The target was an RNase III domain-containing protein from Hortaea werneckii: MAAPLEEERRFIERVTGYRFRSVDLLQEALIAFYHKRMALVGDAVLKIAILDDWYDEGTTIEKGHKLQQKLAENATLQAWARQVDLGPLIVLNAGQVPGNISPRQLSDAVEALILAIWLDSGKELDVIKQVIRTMDLASFVSV

The starting nanobody, numbered sequentially along its chain: QVQLVESGGGLVQPGRSLRLSCAASGYNLSYQVIAWYRQAPGKQRELVASIFSDDDTEYADSVKGRFTISRDNGKNTVYLQMNSLKPEDTAVYYCNVAARDYWGQGTQVTVSS

Modelled complex:
Amino acid sequence: MAAPLEEERRFIERVTGYRFRSVDLLQEALIAFYHKRMALVGDAVLKIAILDDWYDEGTTIEKGHKLQQKLAENATLQAWARQVDLGPLIVLNAGQVPGNISPRQLSDAVEALILAIWLDSGKELDVIKQVIRTMDLASFVSV
Amino acid sequence: QVQLVESGGGLVQPGRSLRLSCAASGYNLSYQVIAWYRQAPGKQRELVASIFSDDDTEYADSVKGRFTISRDNGKNTVYLQMNSLKPEDTAVYYCNVAARDYWGQGTQVTVSS
Repeated sequence: MAAPLEEERRFIERVTGYRFRSVDLLQEALIAFYHKRMALVGDAVLKIAILDDWYDEGTTIEKGHKLQQKLAENATLQAWARQVDLGPLIVLNAGQVPGNISPRQLSDAVEALILAIWLDSGKELDVIKQVIRTMDLASFVSV
Repeated sequence: QVQLVESGGGLVQPGRSLRLSCAASGYNLSYQVIAWYRQAPGKQRELVASIFSDDDTEYADSVKGRFTISRDNGKNTVYLQMNSLKPEDTAVYYCNVAARDYWGQGTQVTVSS
């Protein structure tokens, strides 16, 4: 049974902590066809949010590099996506076997969601920082 | 090391009130979305209420107007105030940190005359 869009929206809102103003960008972020373009920008937004906090903290350049690398790497995003079970919500590409989502599609979906939130919020960086805190991304970093 | 502990359940008559607590140790709830779920015997676990980090809330239709979720970040605790209880509210109630899938062991609420 396909879940209603409202329940999918509410699920995403609970796991990210962000309340969407409009569903349009959320719907695009869940469609694998759009992932690569959205993920490119979402990756940059995620890294700027991480580095903005790092810059204010005033620690070493080495720490800044490690933070943005570890928190934004595909493995971290994939671990989060698996833990919250994001896969079933993703609309797969034509010809792709149903239920057979790749690890890269998972991490691209997370970055697409970051872009959707960024645009829906009106490009508010503090919103992205709060989403990162709610997702608790640091806890998914592997050693 | 992370522990969520629910308390405040019990046996009450229809129409009465209970207040459930979910206290966390080893994890800071301040920035998290916290939810209360319930599961009655033989039924699937269902979402009851959620509270976001900015204290915005959502409720299942079956409890709107009767239940209130709130948080006290100073005590690292989330509450569920349950008023006008009905036999249909009988269930084990669980708190959950949505992004980490952390769960407590639950507290029993029984509404019976």

Every structure and outcome that follows was computed, and none was measured at the bench.

## Trial 1

We began with S50R+R100P. In the binder's CDR2, Ser50 only grazed target Arg14. In CDR3, Arg100 lay against the target's Asp136 and Phe140, with a salt bridge to Asp136 and a hydrogen bond to Ser139.

The variant ranked far lower than the start, which remained the incumbent, and no reliable pose emerged. Proline cannot form that salt bridge, and Arg50 may have been repelled by Arg14.

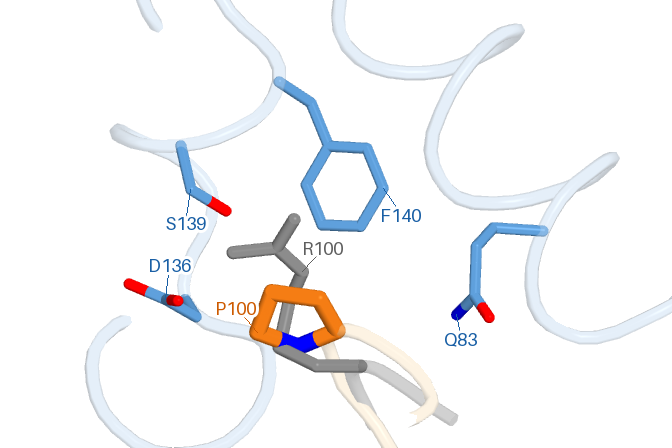
R100P, overlaid on the earlier pose near target Asp136, Ser139 and Phe140, with the old side chain gray, the new one orange and target residues blue. In every panel, a dashed line is a polar contact in that particular model; the description keeps to bonds found in a majority of the models.

## Trial 2

Next came V33Y+F52N. Val33, in CDR1, rested on target Arg14, while Phe52, in CDR2, covered the target's Glu13, Gly17 and Arg19.

Computed binding went down sharply, and the binder could not be placed with confidence. Tyrosine may have been too bulky for valine's place, or asparagine too small and polar to replace a flat ring.

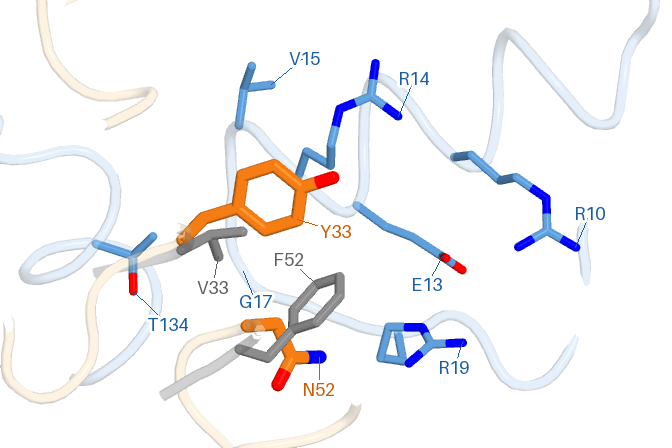
V33Y+F52N, overlaid on the earlier pose near target Glu13, Arg14, Gly17 and Arg19.

## Trial 3

S53V+D101N changed CDR2's Ser53, which hydrogen-bonded to target Gln130, and CDR3's Asp101, which just brushed target Gln83.

The pair was predicted to impair binding severely, leaving the pose uncertain. Valine has no hydroxyl to offer Gln130, a plausible cost, though the two swaps were not separated.

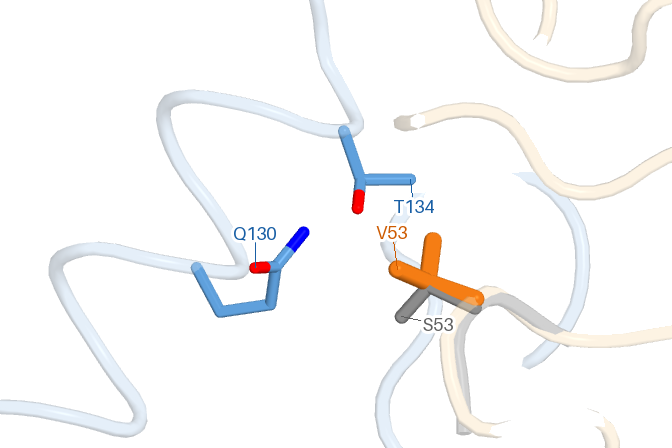
S53V beside target Gln130 and Thr134.

## Trial 4

In Y31I+T57V, the first swap replaced a CDR1 tyrosine that leaned on target Arg133 and hydrogen-bonded through its own backbone to Gln130 and Thr134. Thr57, in CDR2, hardly reached target Arg19.

The modelled interface deteriorated badly, with no dependable pose to inspect. Branched isoleucine may have fitted poorly where the ring had been.

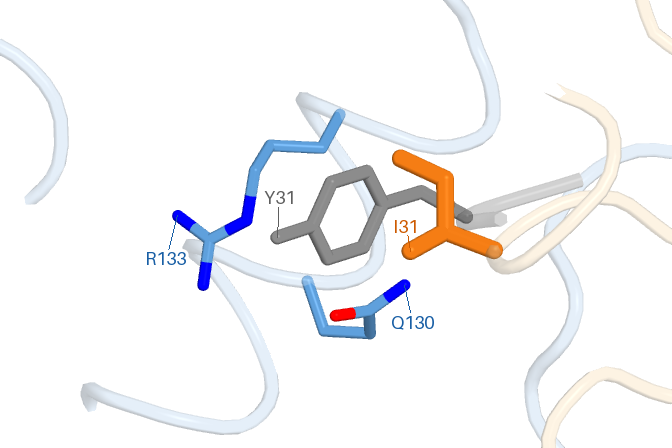
Y31I beside target Gln130 and Arg133.

## Trial 5

Y27W+T57D altered the same threonine, together with CDR1's Tyr27, which both touched and hydrogen-bonded to target Asp136.

This variant ranked far below the incumbent, and its placement was unresolved. Tryptophan is larger and lacks tyrosine's hydroxyl, so it may have suited the aspartate less well.

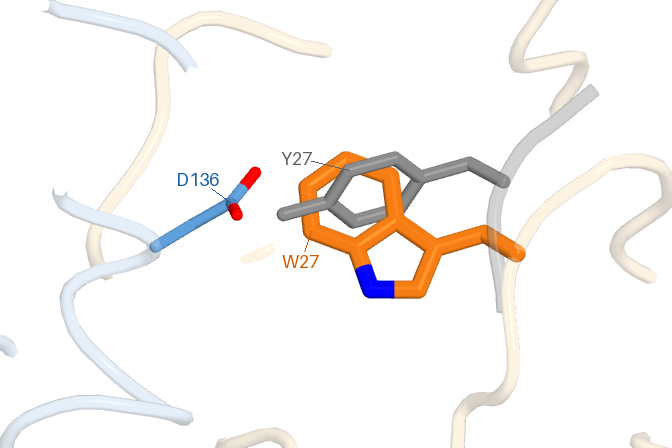
Y27W beside target Asp136.

## Trial 6

R100K+D101N changed neighbors in CDR3. Arg100 engaged the target's Asp136, Ser139 and Phe140, and Asp101 sat at the fringe of target Gln83.

Computed binding went up greatly, and this design became the incumbent. Lys100 kept arginine's contacts and added a hydrogen bond from its backbone to Gln83. Asn101 settled against Gln83 and bonded to that residue's backbone. Nearby, binder Ala99 gained contact with target Val15 and a backbone hydrogen bond to Trp80, while binder Gln32 shifted its bond from the backbone of target Arg133 to that of Thr134.

A slimmer cation and a neutral amide probably let the loop sit closer. Asn101 had also appeared in the third trial, so it was no guarantee of improvement.

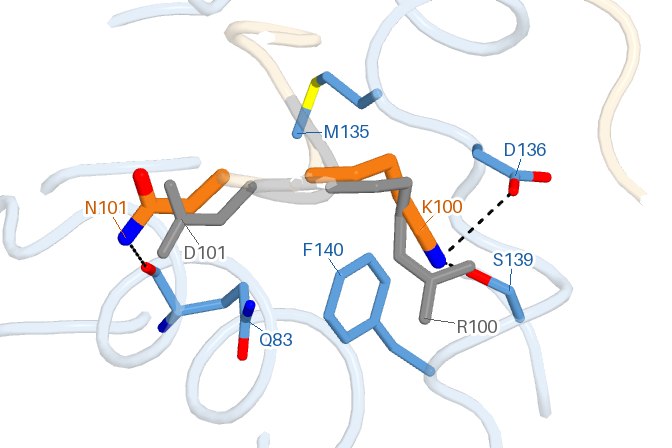
R100K+D101N among target Gln83, Asp136, Ser139 and Phe140.

## Trial 7

Y31F+S50E removed the hydroxyl from the tyrosine on target Arg133 and put an acid in place of the serine skimming target Arg14.

The modelled interface deteriorated greatly, and no trustworthy pose was found. Either the hydroxyl mattered or glutamate was awkward at position 50; there were no contacts to tell us which.

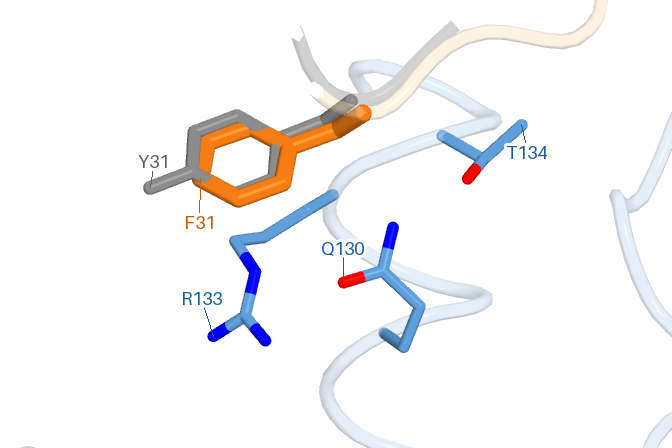
Y31F near target Gln130, Arg133 and Thr134.

## Trial 8

Y31K+F52Y again changed the ring on target Arg133, this time along with the one spanning target Glu13, Gly17 and Arg19.

These swaps were predicted to impair binding heavily, and the docking was uncertain. Lysine would have brought a positive charge up to Arg133, and the hydroxyl of Tyr52 may have lacked room.

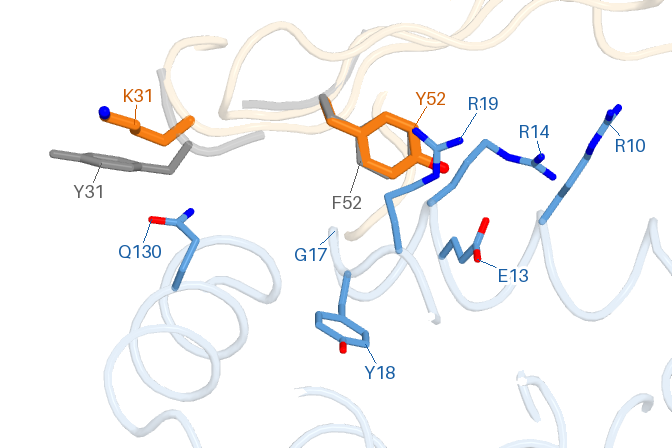
Y31K+F52Y near target Glu13, Gly17, Arg19 and Gln130.

## Trial 9

Y31L+K100R put leucine in place of the tyrosine on target Arg133. It also restored arginine where Lys100 contacted the target's Gln83, Asp136, Ser139 and Phe140.

The design ranked much lower and had no convincing pose. Losing the ring could have been responsible, as could undoing part of the incumbent's CDR3 change.

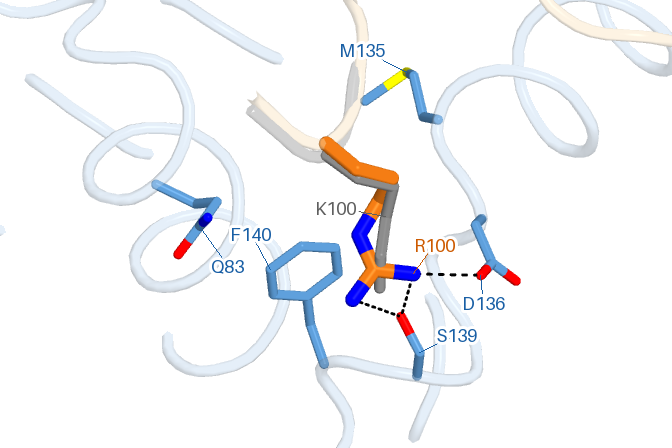
K100R near target Gln83, Asp136, Ser139 and Phe140.

## Trial 10

Both swaps in S53Q+E58D lay in CDR2. In the incumbent, Ser53 now scarcely met target Gln130, and Glu58 lay against target Arg10 in a salt bridge.

The modelled interface improved, and the variant took over as incumbent. Gln53 reached target Gly17, resting on it and hydrogen-bonding to its backbone. Asp58 paired with Arg19 instead of Arg10, although it sat near the like charge of target Glu13. Together, the longer amide and shorter acid seem to have anchored CDR2 on the target's Gly17 to Arg19 loop.

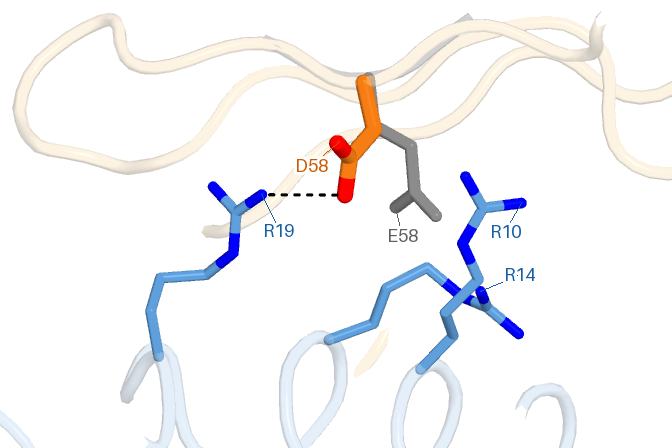
E58D near target Arg10, Arg14 and Arg19.

## Trial 11

F52W+Q53V enlarged the ring lying over target Glu13, Gly17 and Arg19, and replaced the glutamine bonded to Gly17.

Computed binding fell a long way. Trp52 kept the ring's contacts and added target Arg14, but binder framework residue Leu47 lost touch with that arginine. Val53 left Gly17 and only grazed the target's Gln130 and Thr134. Both variants with valine here had fared poorly, suggesting that position 53 needed a polar side chain.

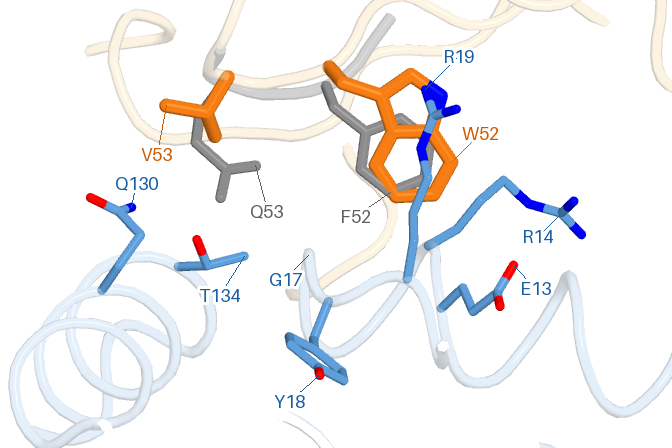
F52W+Q53V among target Glu13, Arg14, Gly17, Arg19, Gln130 and Thr134.

## Trial 12

Then came Q32Y+D58R. Gln32, in CDR1, sat against target Thr134 and bonded to its backbone, while Asp58 formed its salt bridge with target Arg19.

The ranking dropped steeply. Tyr32 still touched Thr134 but now hydrogen-bonded to target Asp136, against which binder Tyr27 and Lys100 no longer nestled. Arg58 faced Arg19 with a like charge, and Gln53 lost its bond to Gly17. Binder Asp54 gained a salt bridge to Arg19, but repulsion there and crowding at Asp136 probably outweighed it.

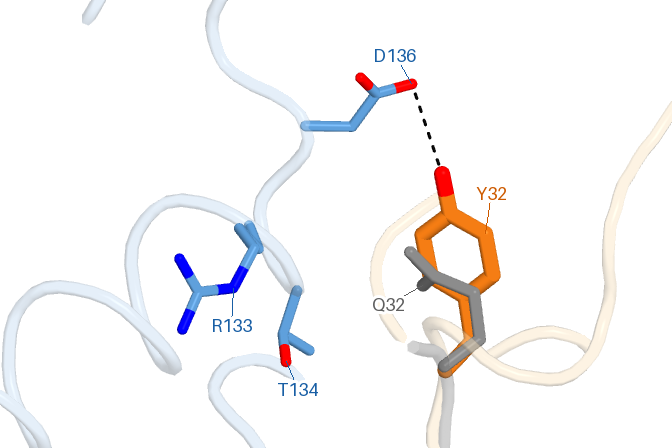
Q32Y near target Arg133, Thr134 and Asp136.

## Trial 13

D58E+K100R returned two positions to their starting residues. Asp58 had been paired with target Arg19, and Lys100 with target Asp136, alongside its contacts to Gln83, Ser139 and Phe140.

Despite conserving both charges, the swaps were predicted to impair binding greatly. Both salt bridges survived, but Arg100 and binder Tyr27 no longer fitted snugly against Asp136, and Asn101 loosened from Gln83. Side-chain size and shape apparently mattered as well as charge.

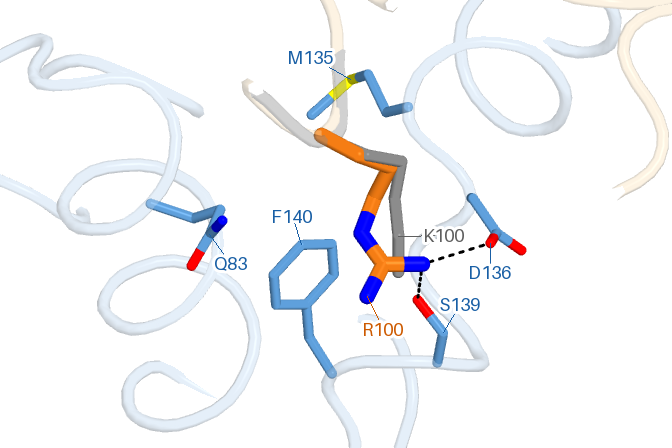
K100R among target Gln83, Asp136, Ser139 and Phe140.

## Trial 14

S50E+D56E placed two glutamates in CDR2. Ser50 had made only glancing contact with target Arg14, and Asp56 had a salt bridge to target Arg19.

Computed binding went far down. Yet Glu50 formed salt bridges with the target's Arg10 and Arg14, and Glu56 kept the one to Arg19. Elsewhere, binder Leu47 lost Arg14, and binder Tyr27 lost target Asp136 altogether. The new charge pairs may have pulled the binder out of its former seat.

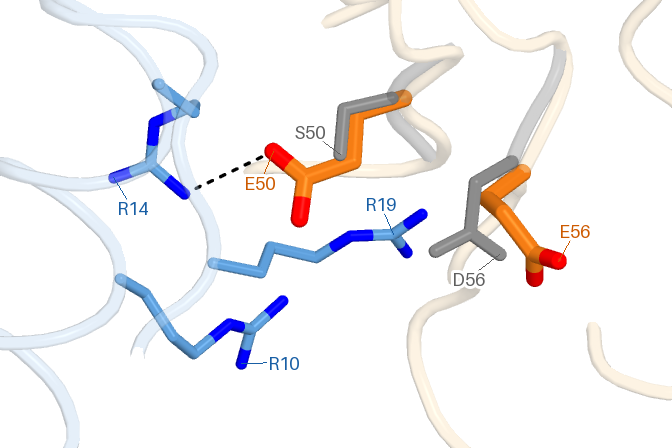
S50E+D56E beside target Arg10, Arg14 and Arg19.

## Trial 15

Y31D+F52R exchanged two rings for charges. Tyr31 rested on target Arg133, with its backbone bonded to Thr134, and Phe52 covered target Glu13, Gly17 and Arg19.

The modelled interface deteriorated markedly. Asp31 kept those contacts, adding a salt bridge to Arg133 and a hydrogen bond to target Gln130. Arg52, however, gave up the ring's contacts and set a positive charge near Arg19, which made it the likelier cause.

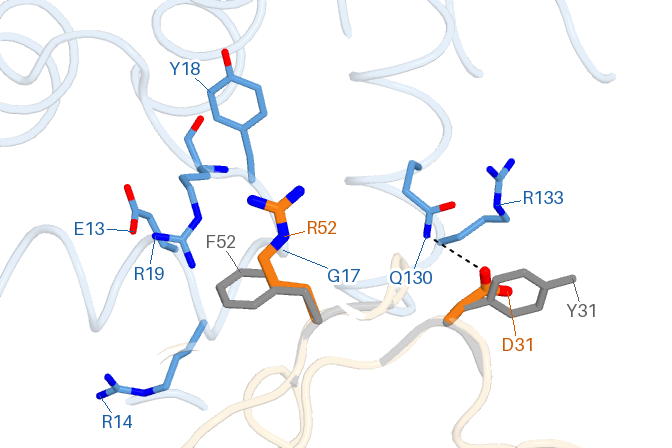
Y31D+F52R near target Glu13, Gly17, Arg19, Gln130 and Arg133.

## What the predictions favored

The best design overall was the incumbent from the tenth trial, carrying S53Q+E58D+R100K+D101N. It ranked far higher than the start, with a confidently modelled interface.

Its sequence was: QVQLVESGGGLVQPGRSLRLSCAASGYNLSYQVIAWYRQAPGKQRELVASIFQDDDTDYADSVKGRFTISRDNGKNTVYLQMNSLKPEDTAVYYCNVAAKNYWGQGTQVTVSS

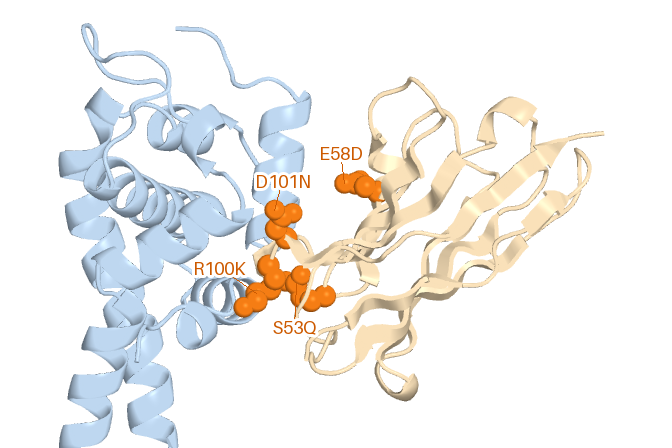
The whole final complex, with the target pale blue, the binder pale orange and side chains that differ from the start as orange spheres.

In CDR3, the predictions favored lysine at 100, against target Asp136, Ser139 and Phe140, paired with a neutral amide at 101 for Gln83. Beside them, small alanines at 98 and 99 fitted against target Val15.

In CDR2, they favored phenylalanine at 52 over target Glu13, Gly17 and Arg19, glutamine at 53 to reach the Gly17 backbone, and short acids at 56 and 58 for Arg19.

In CDR1, they favored keeping Tyr27 on target Asp136, Tyr31 on Arg133 and Gln32 on Thr134. Binder Val33 met target Arg14, along with framework residues Tyr37 and Leu47.

Because the swaps always came in pairs, these preferences were inferences. The predictions argued against positive charge near target Arg19, against valine at 53, and against extra bulk around Asp136. Even new salt bridges did not pay when the existing close fit was lost.